# A minibinder on the strand edge of a bacterial 3-keto-disaccharide hydrolase domain

The starting design was a 64-residue minibinder of helices and two short strands, set against a bacterial 3-keto-disaccharide hydrolase domain-containing protein. All structures and binding outcomes here are computer predictions, and none was measured.

Target: MTLVNVLASEETYLGKRSLKITDNGNNTELKFLKIGNLNFSNGIIEIDISGKPAQTSSKDARGFVGIAFRIADDNSRFECIYLRPTNGRAEEQERRNHSVQYISYPDFPWHKLRKDFPEKYESYVDLQPGEWTKIKIEVEGNKAKLYVHGNSQPTLIINDLKLGTDINGSIGLWIGPGTEAHFSNAYVYKKQ

Starting design: MDELIERLRKAVKEYGADPLVIGEDGLYDANDPANEKILKKYSKKELEELLKAVEKFAKEKKKK

Predicted complex (target, then binder):
Amino acid sequence: MTLVNVLASEETYLGKRSLKITDNGNNTELKFLKIGNLNFSNGIIEIDISGKPAQTSSKDARGFVGIAFRIADDNSRFECIYLRPTNGRAEEQERRNHSVQYISYPDFPWHKLRKDFPEKYESYVDLQPGEWTKIKIEVEGNKAKLYVHGNSQPTLIINDLKLGTDINGSIGLWIGPGTEAHFSNAYVYKKQ
Amino acid sequence: MDELIERLRKAVKEYGADPLVIGEDGLYDANDPANEKILKKYSKKELEELLKAVEKFAKEKKKK
Repeated sequence: MTLVNVLASEETYLGKRSLKITDNGNNTELKFLKIGNLNFSNGIIEIDISGKPAQTSSKDARGFVGIAFRIADDNSRFECIYLRPTNGRAEEQERRNHSVQYISYPDFPWHKLRKDFPEKYESYVDLQPGEWTKIKIEVEGNKAKLYVHGNSQPTLIINDLKLGTDINGSIGLWIGPGTEAHFSNAYVYKKQ
Repeated sequence: MDELIERLRKAVKEYGADPLVIGEDGLYDANDPANEKILKKYSKKELEELLKAVEKFAKEKKKK
């Protein structure tokens, strides 16, 4: 288990045994806990996640929480799909449409993807900050699908994961700057 | 308690889903014998929920 610019502790959160993950204060996008002894390329990740701005964070914190996968051993590159819980019920339609996001570190941050490919790597789903959200991520080759709330239809489909098809690496419990996150009920199915 | 743990490990072997259990500082593979102390901290109800989730995954895989 490797902490990358985060703090982790066990606690009960909203009735579930959970792992709490918070920002340790470093100014970086690299904020996750890597799951040890787990090399992942293709398969399914299912997990309950929760995110909200931490009480002690700056007012710019937005509560982003998600999953990084295919993380290089040195953290130099990874794919990430995450939630933006404060956007899920925003009154401005454009903000609601940015409820979930795919990124690829380091070459494809959200602002580049949105500028160059508007709407392609993001989608709307109903979310509330601090509440449990069930997600499932299916990964095969250079494709990924995100399912939210146990829905049978994917919320976000990525047909061109930017790191390509034959990449493997760690799975990480990822947070945005200043997020207080909780993770529970994690299951991994490794294809092959 | 030990019976539920044994049922869970049998189901994981059969269906290939790999539950991760929560320890003090991370998530740990429930199927790894080194992590049995962590798994034993789970209540009977929590273990039953893990078992149901593994079995549900198997049913969804079978339908595909």

The binder's first strand paired with a target strand, with backbone hydrogen bonds from binder Asp18 and Leu20 to target Val188 and Ala186. Its third helix lay across target Tyr187 and Tyr189, while binder Lys41, Tyr42 and Glu46 gathered around target Arg17.

## The first strand and its neighbours

In the first trial, I22D+L50F ranked far worse than the start. Binder Ile22, on the first strand, had nestled against target Glu10, Arg17, Ser18 and Leu19, and Leu50, on the third helix, against Tyr187. The variant could not be placed reliably on the target. Burying a carboxylate where isoleucine sat is probably costly, but the bulkier Phe50 may also have contributed.

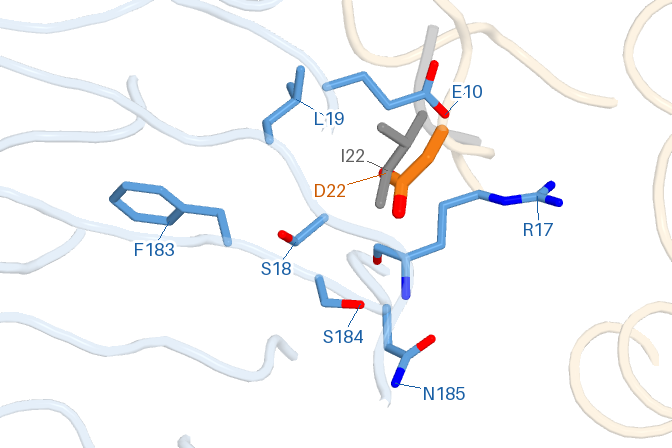
I22D near target Glu10, Arg17, Ser18 and Leu19, with the old side chain gray, the new one orange and target residues blue. Dashes in these pictures mark polar contacts in a single prediction; some don't hold up in repeat predictions, and the text doesn't count them.

A53K left the ranking about level. On the third helix, lysine kept alanine's contact with target Tyr187 but brought its charge near target Lys134. The position seemed to tolerate a longer side chain, and the starting design stayed the current lead.

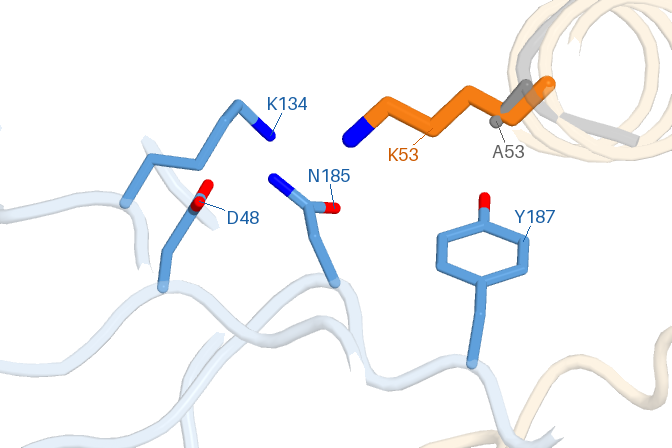
A53K with target Asp48, Lys134, Asn185 and Tyr187.

L20G also made little difference to the prediction and was not kept. Glycine gave up leucine's contacts with target Ile35 and Ala186 but preserved the backbone hydrogen bond to Ala186. Binder Leu27 traded target Leu19 for Ile35, perhaps compensating, and binder Lys61 lost its hydrogen bond to Tyr189.

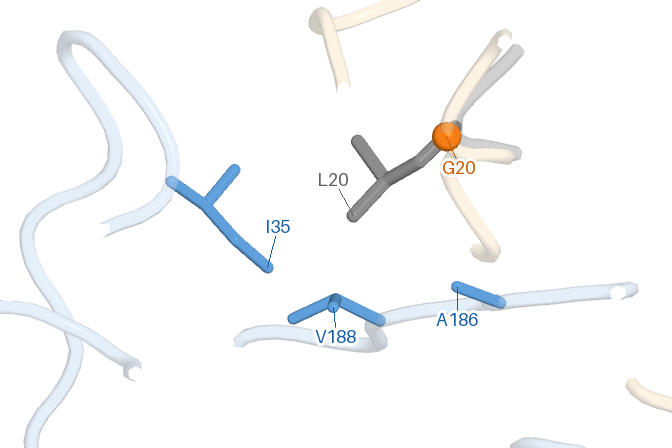
L20G with target Ile35, Ala186 and Val188.

D25A ranked about the same as the start and was set aside. In the loop between the binder's strands, either side chain only grazed target Met1, Ala8, Leu19 and Leu33, so removing the charge probably mattered little.

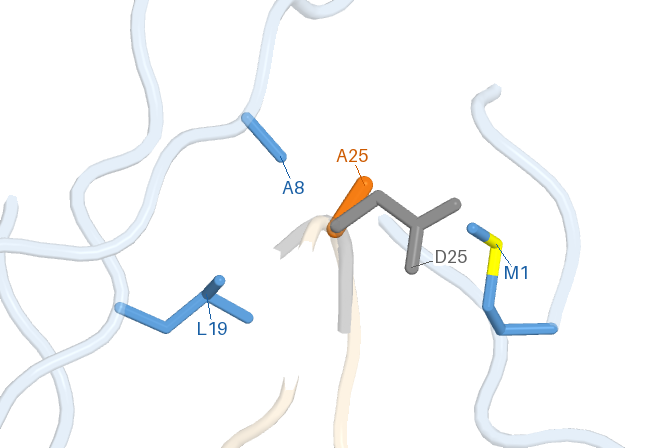
D25A with target Met1, Ala8 and Leu19.

With I22N+G26V, the design came out far behind in the prediction, and again no reliable binding arrangement emerged. Asparagine put a polar group in place of the well-packed Ile22. Valine may also have strained the loop at Gly26, which had only brushed target Met1, Leu19 and Leu33. The two effects could not be separated.

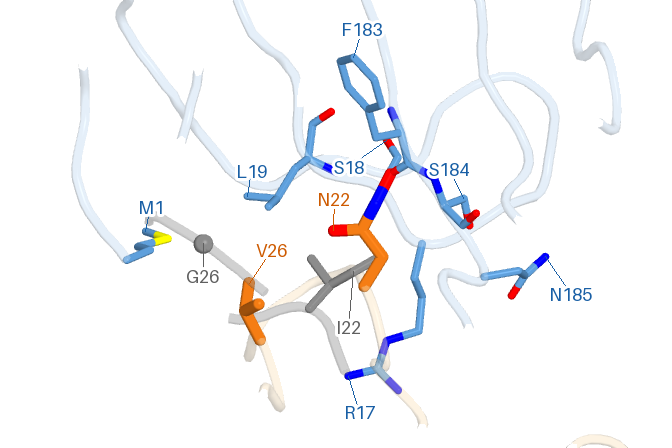
I22N+G26V with target Met1, Arg17, Ser18 and Leu19.

## The rim of the interface

E24K+D29L+K61E ranked better and became the current lead. Loop residue 24 kept its backbone hydrogen bond to target Glu10, and lysine may have suited that acidic neighbour better than glutamate had. On the second strand, Leu29 lightly met target Gly36, Asn37 and Leu38, where aspartate had made no steady contact. On the third helix, Glu61 still lay against target Tyr189 but lacked lysine's hydrogen bond. No single substitution could be credited.

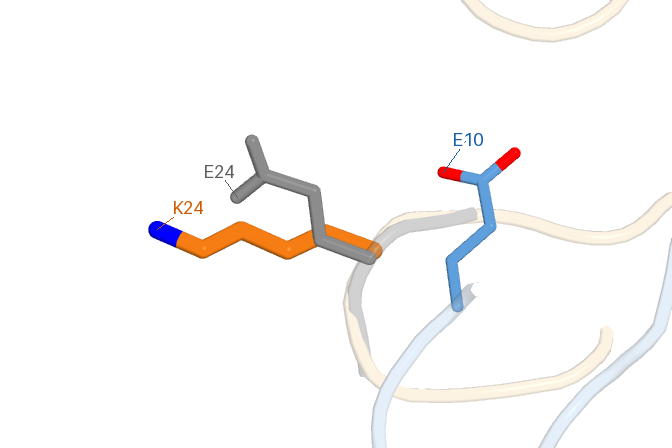
E24K beside target Glu10.

Adding D18E made the modelled interaction stronger, and it was carried forward. Both residues made the same backbone hydrogen bond from the first strand to target Val188, so the contacts did not explain the gain. Glutamate generally suits strands better than aspartate, which may have helped.

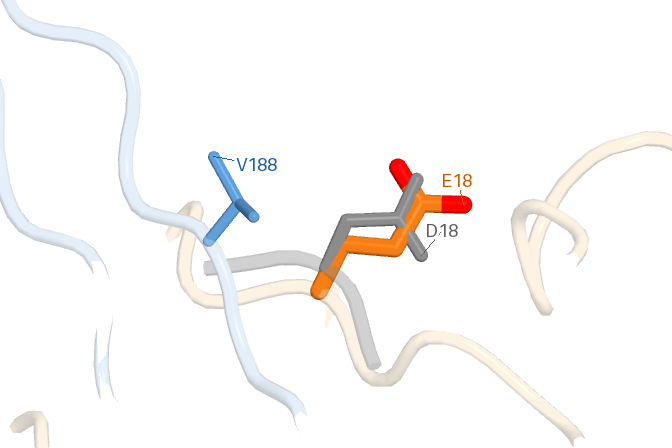
D18E beside target Val188.

G16N was predicted to bind more weakly than the current lead and was dropped. In the loop before the first strand, glycine had only skimmed target Val188, Tyr189 and Lys190. Asparagine added a hydrogen bond to the Lys190 backbone, but binder Leu20 lost contact with Val188, suggesting that the new bond came at the expense of the strand's fit.

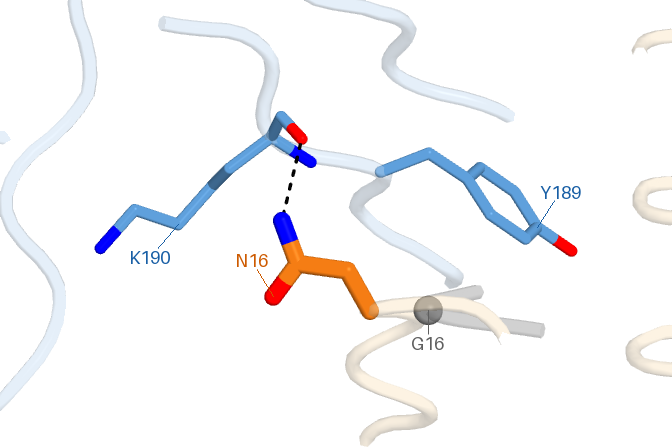
G16N with target Tyr189 and Lys190.

## Around target Arg17 and the adjoining strands

I22L+K41L+L50M ranked far lower. Leu22 reached the same target residues as isoleucine. However, Leu41, on the second helix, lost lysine's hydrogen bond to target Arg17, and Met50 scarcely reached Tyr187. The link from binder Lys24 to target Glu10 also disappeared, as did that from Leu27 to Leu19. Substitutions that were all hydrophobic had apparently loosened the fit in several places.

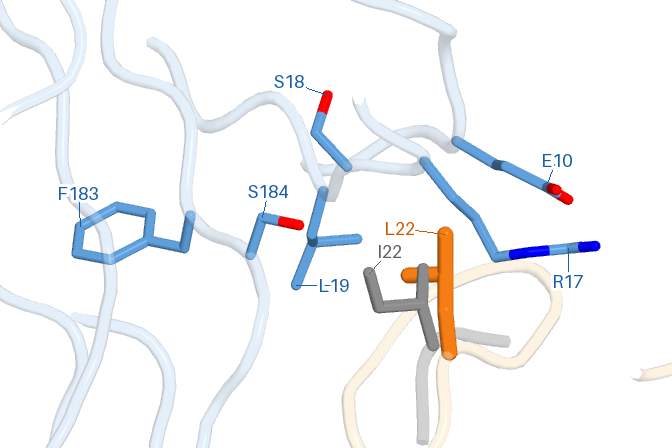
I22L with target Glu10, Arg17, Ser18 and Leu19.

A17V+K41T came out ahead in the prediction and became the current lead. In the loop before the first strand, binder Val17 rested against target Tyr187 and Tyr189, where alanine had made only glancing contact. Thr41 kept the backbone hydrogen bond to target Arg17 and added another hydrogen bond to it, plausibly through its hydroxyl. Either substitution, or both, could have supplied the gain.

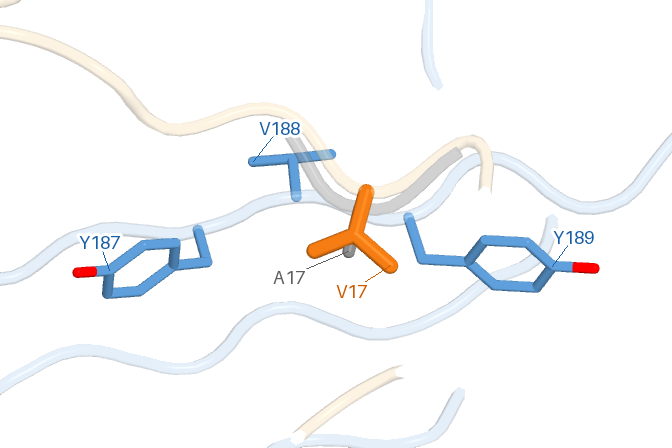
A17V with target Tyr187, Val188 and Tyr189.

The modelled interaction became far weaker with L20F+G26Y+Y28V. Phe20 kept leucine's contacts and extended to target Leu38. Tyr26 settled against target Met1, while Val28, on the second strand, lost that contact and only grazed Gly36. Binder Leu27 also left target Leu19. Two new rings may have crowded this region, or the loop may have needed its glycine.

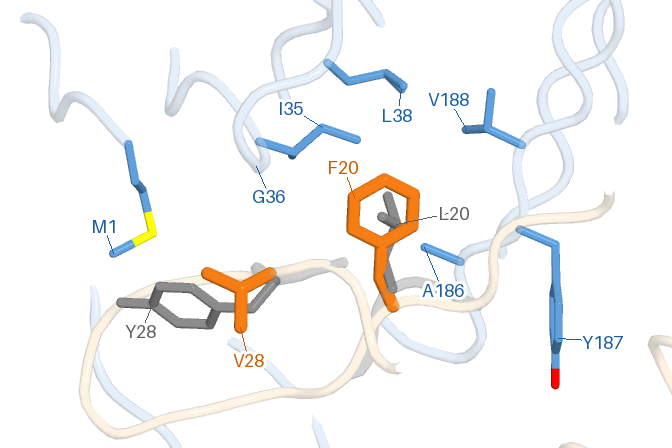
L20F and Y28V with target Met1, Ile35, Gly36, Leu38 and Ala186.

Y42F+F57V ranked far worse than the current lead. Phe42, in the loop after the second helix, still lay against target Arg17, but neighbouring Thr41 lost its added hydrogen bond, and Leu27 lost target Leu19. On the third helix, Val57 gave up phenylalanine's contacts with target Ile44 and Tyr189 and hardly reached target Glu46. Valine may have been too small, although the missing tyrosine hydroxyl could also have mattered.

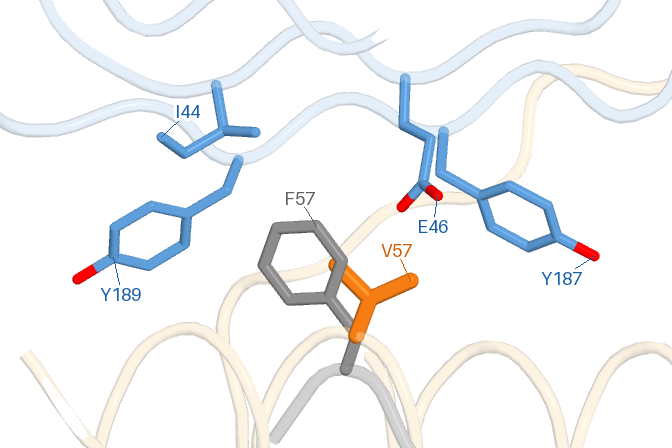
F57V with target Ile44, Glu46, Tyr187 and Tyr189.

L27W+L29F+T41D was predicted to bind far more weakly. On the second strand, Trp27 kept leucine's contacts with target Leu19 and Leu173 and spread to Ile47, Phe183, Ser184 and Ala186, while Phe29 exchanged Asn37 for Leu38. Asp41 replaced threonine's hydrogen bonds to target Arg17 with a salt bridge. Binder Lys24 lost its backbone bond to Glu10, hinting that the larger rings had displaced the loop. The current lead was unchanged.

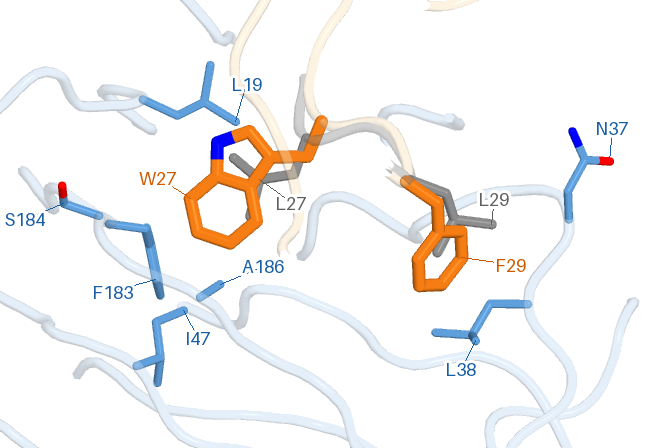
L27W and L29F with target Leu19, Asn37, Leu38, Ile47 and Phe183.

## The tyrosine face and the flanking loops

F57I ranked higher and was carried forward. Isoleucine exchanged phenylalanine's contacts with target Ile44 and Tyr189 for target Glu46 and Tyr187. The gain came even though binder Val17 left Tyr187 and binder Glu60 approached the like-charged target Glu46. The old aromatic contacts were evidently dispensable, and isoleucine may have seated the helix better while retaining the reach that valine lacked.

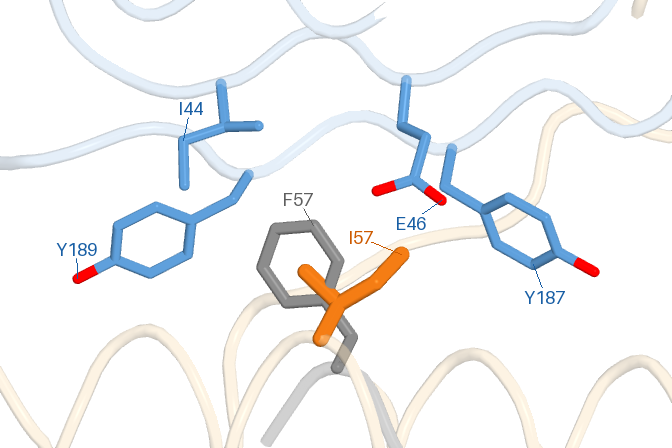
F57I with target Ile44, Glu46, Tyr187 and Tyr189.

E18N ranked level with the current lead, so glutamate stayed. The backbone hydrogen bond to target Val188 persisted. Asparagine is neutral and no great strand former, so neither charge nor strand preference readily explained glutamate's earlier advantage over aspartate.

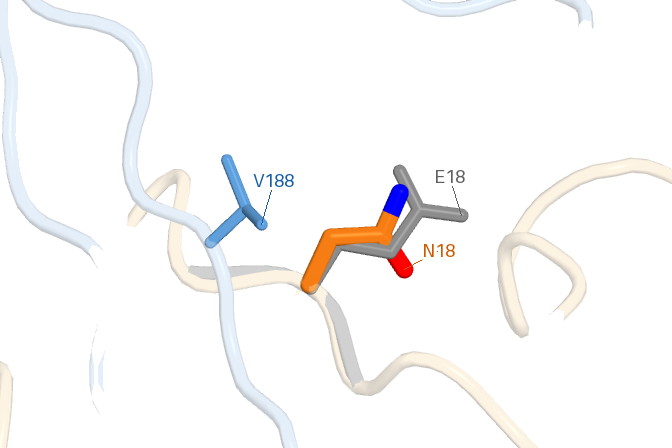
E18N beside target Val188.

V17I left the modelled interaction essentially unchanged and was not adopted. Isoleucine kept valine's contact with target Tyr189 and regained Tyr187, while binder Glu61 formed a salt bridge with target Lys136. Valine was apparently large enough already.

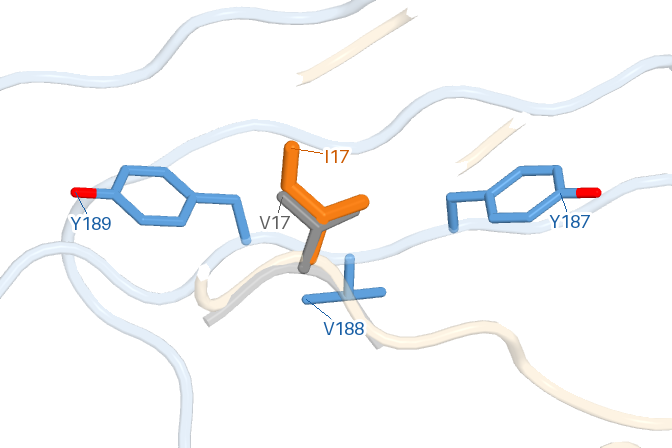
V17I with target Tyr187, Val188 and Tyr189.

K24R+Y42V+A53G came out behind in the prediction. Arg24 preserved the backbone bond to target Glu10, but Val42 drew away from target Arg17 and Gly53 from Tyr187. Binder Thr41 lost both its hydrogen bonds to Arg17, although the Ile22 backbone gained one. Reduced packing, or a helix made less stable by glycine, could account for the decline.

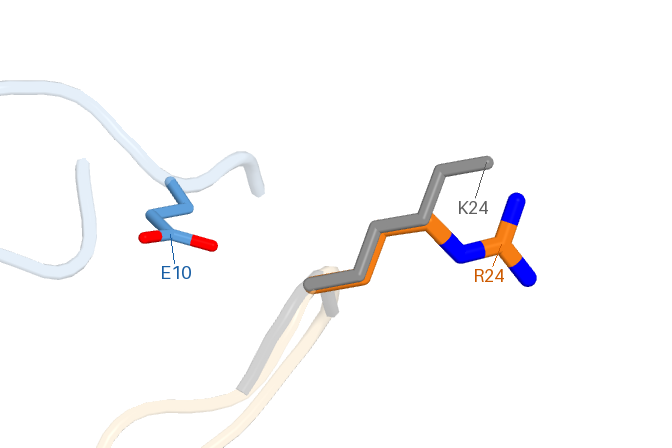
K24R beside target Glu10.

## The whole interface

The best design was the one reached with F57I, carrying A17V+D18E+E24K+D29L+K41T+F57I+K61E. It ranked far better than the start, and its interface was predicted with confidence.

Final design: MDELIERLRKAVKEYGVEPLVIGKDGLYLANDPANEKILKTYSKKELEELLKAVEKIAKEEKKK

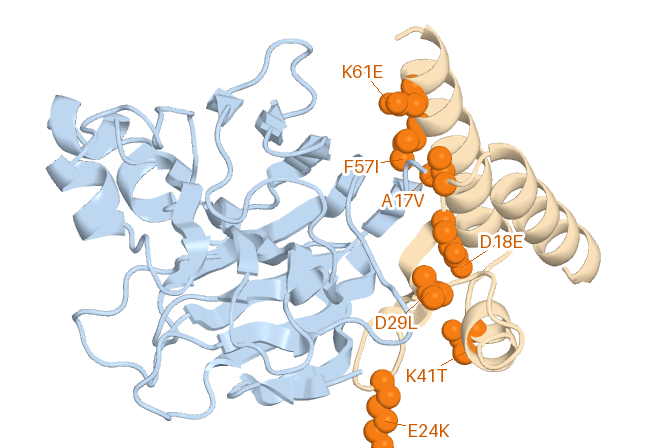
The final complex, with the target pale blue, the binder pale orange and the side chains that differ from the start as orange spheres.

The predictions favor a binder that keeps backbone bonds from positions 18, 20 and 24 to target Val188, Ala186 and Glu10. Glutamate or asparagine served at 18 better than aspartate, and the side chain at 20 was dispensable in the starting design. Over target Tyr187 and Tyr189, they favor moderate aliphatic side chains: valine or isoleucine at binder 17, leucine at 50 and isoleucine at 57, with alanine or lysine tolerated at 53. Around target Arg17, the favored arrangement combines binder Ile22, a hydrogen-bonding Thr41, an aromatic Tyr42 and the salt bridge from binder Glu46.

The predictions argue against asparagine at 16. They also caution against replacing Ile22 or Gly26, putting large rings at 20, 27 or 29, and shrinking 42 or taking 57 down to valine, though those substitutions were only tried in combinations. Extra contacts repeatedly failed to improve the ranking, particularly when existing ones were lost along the way.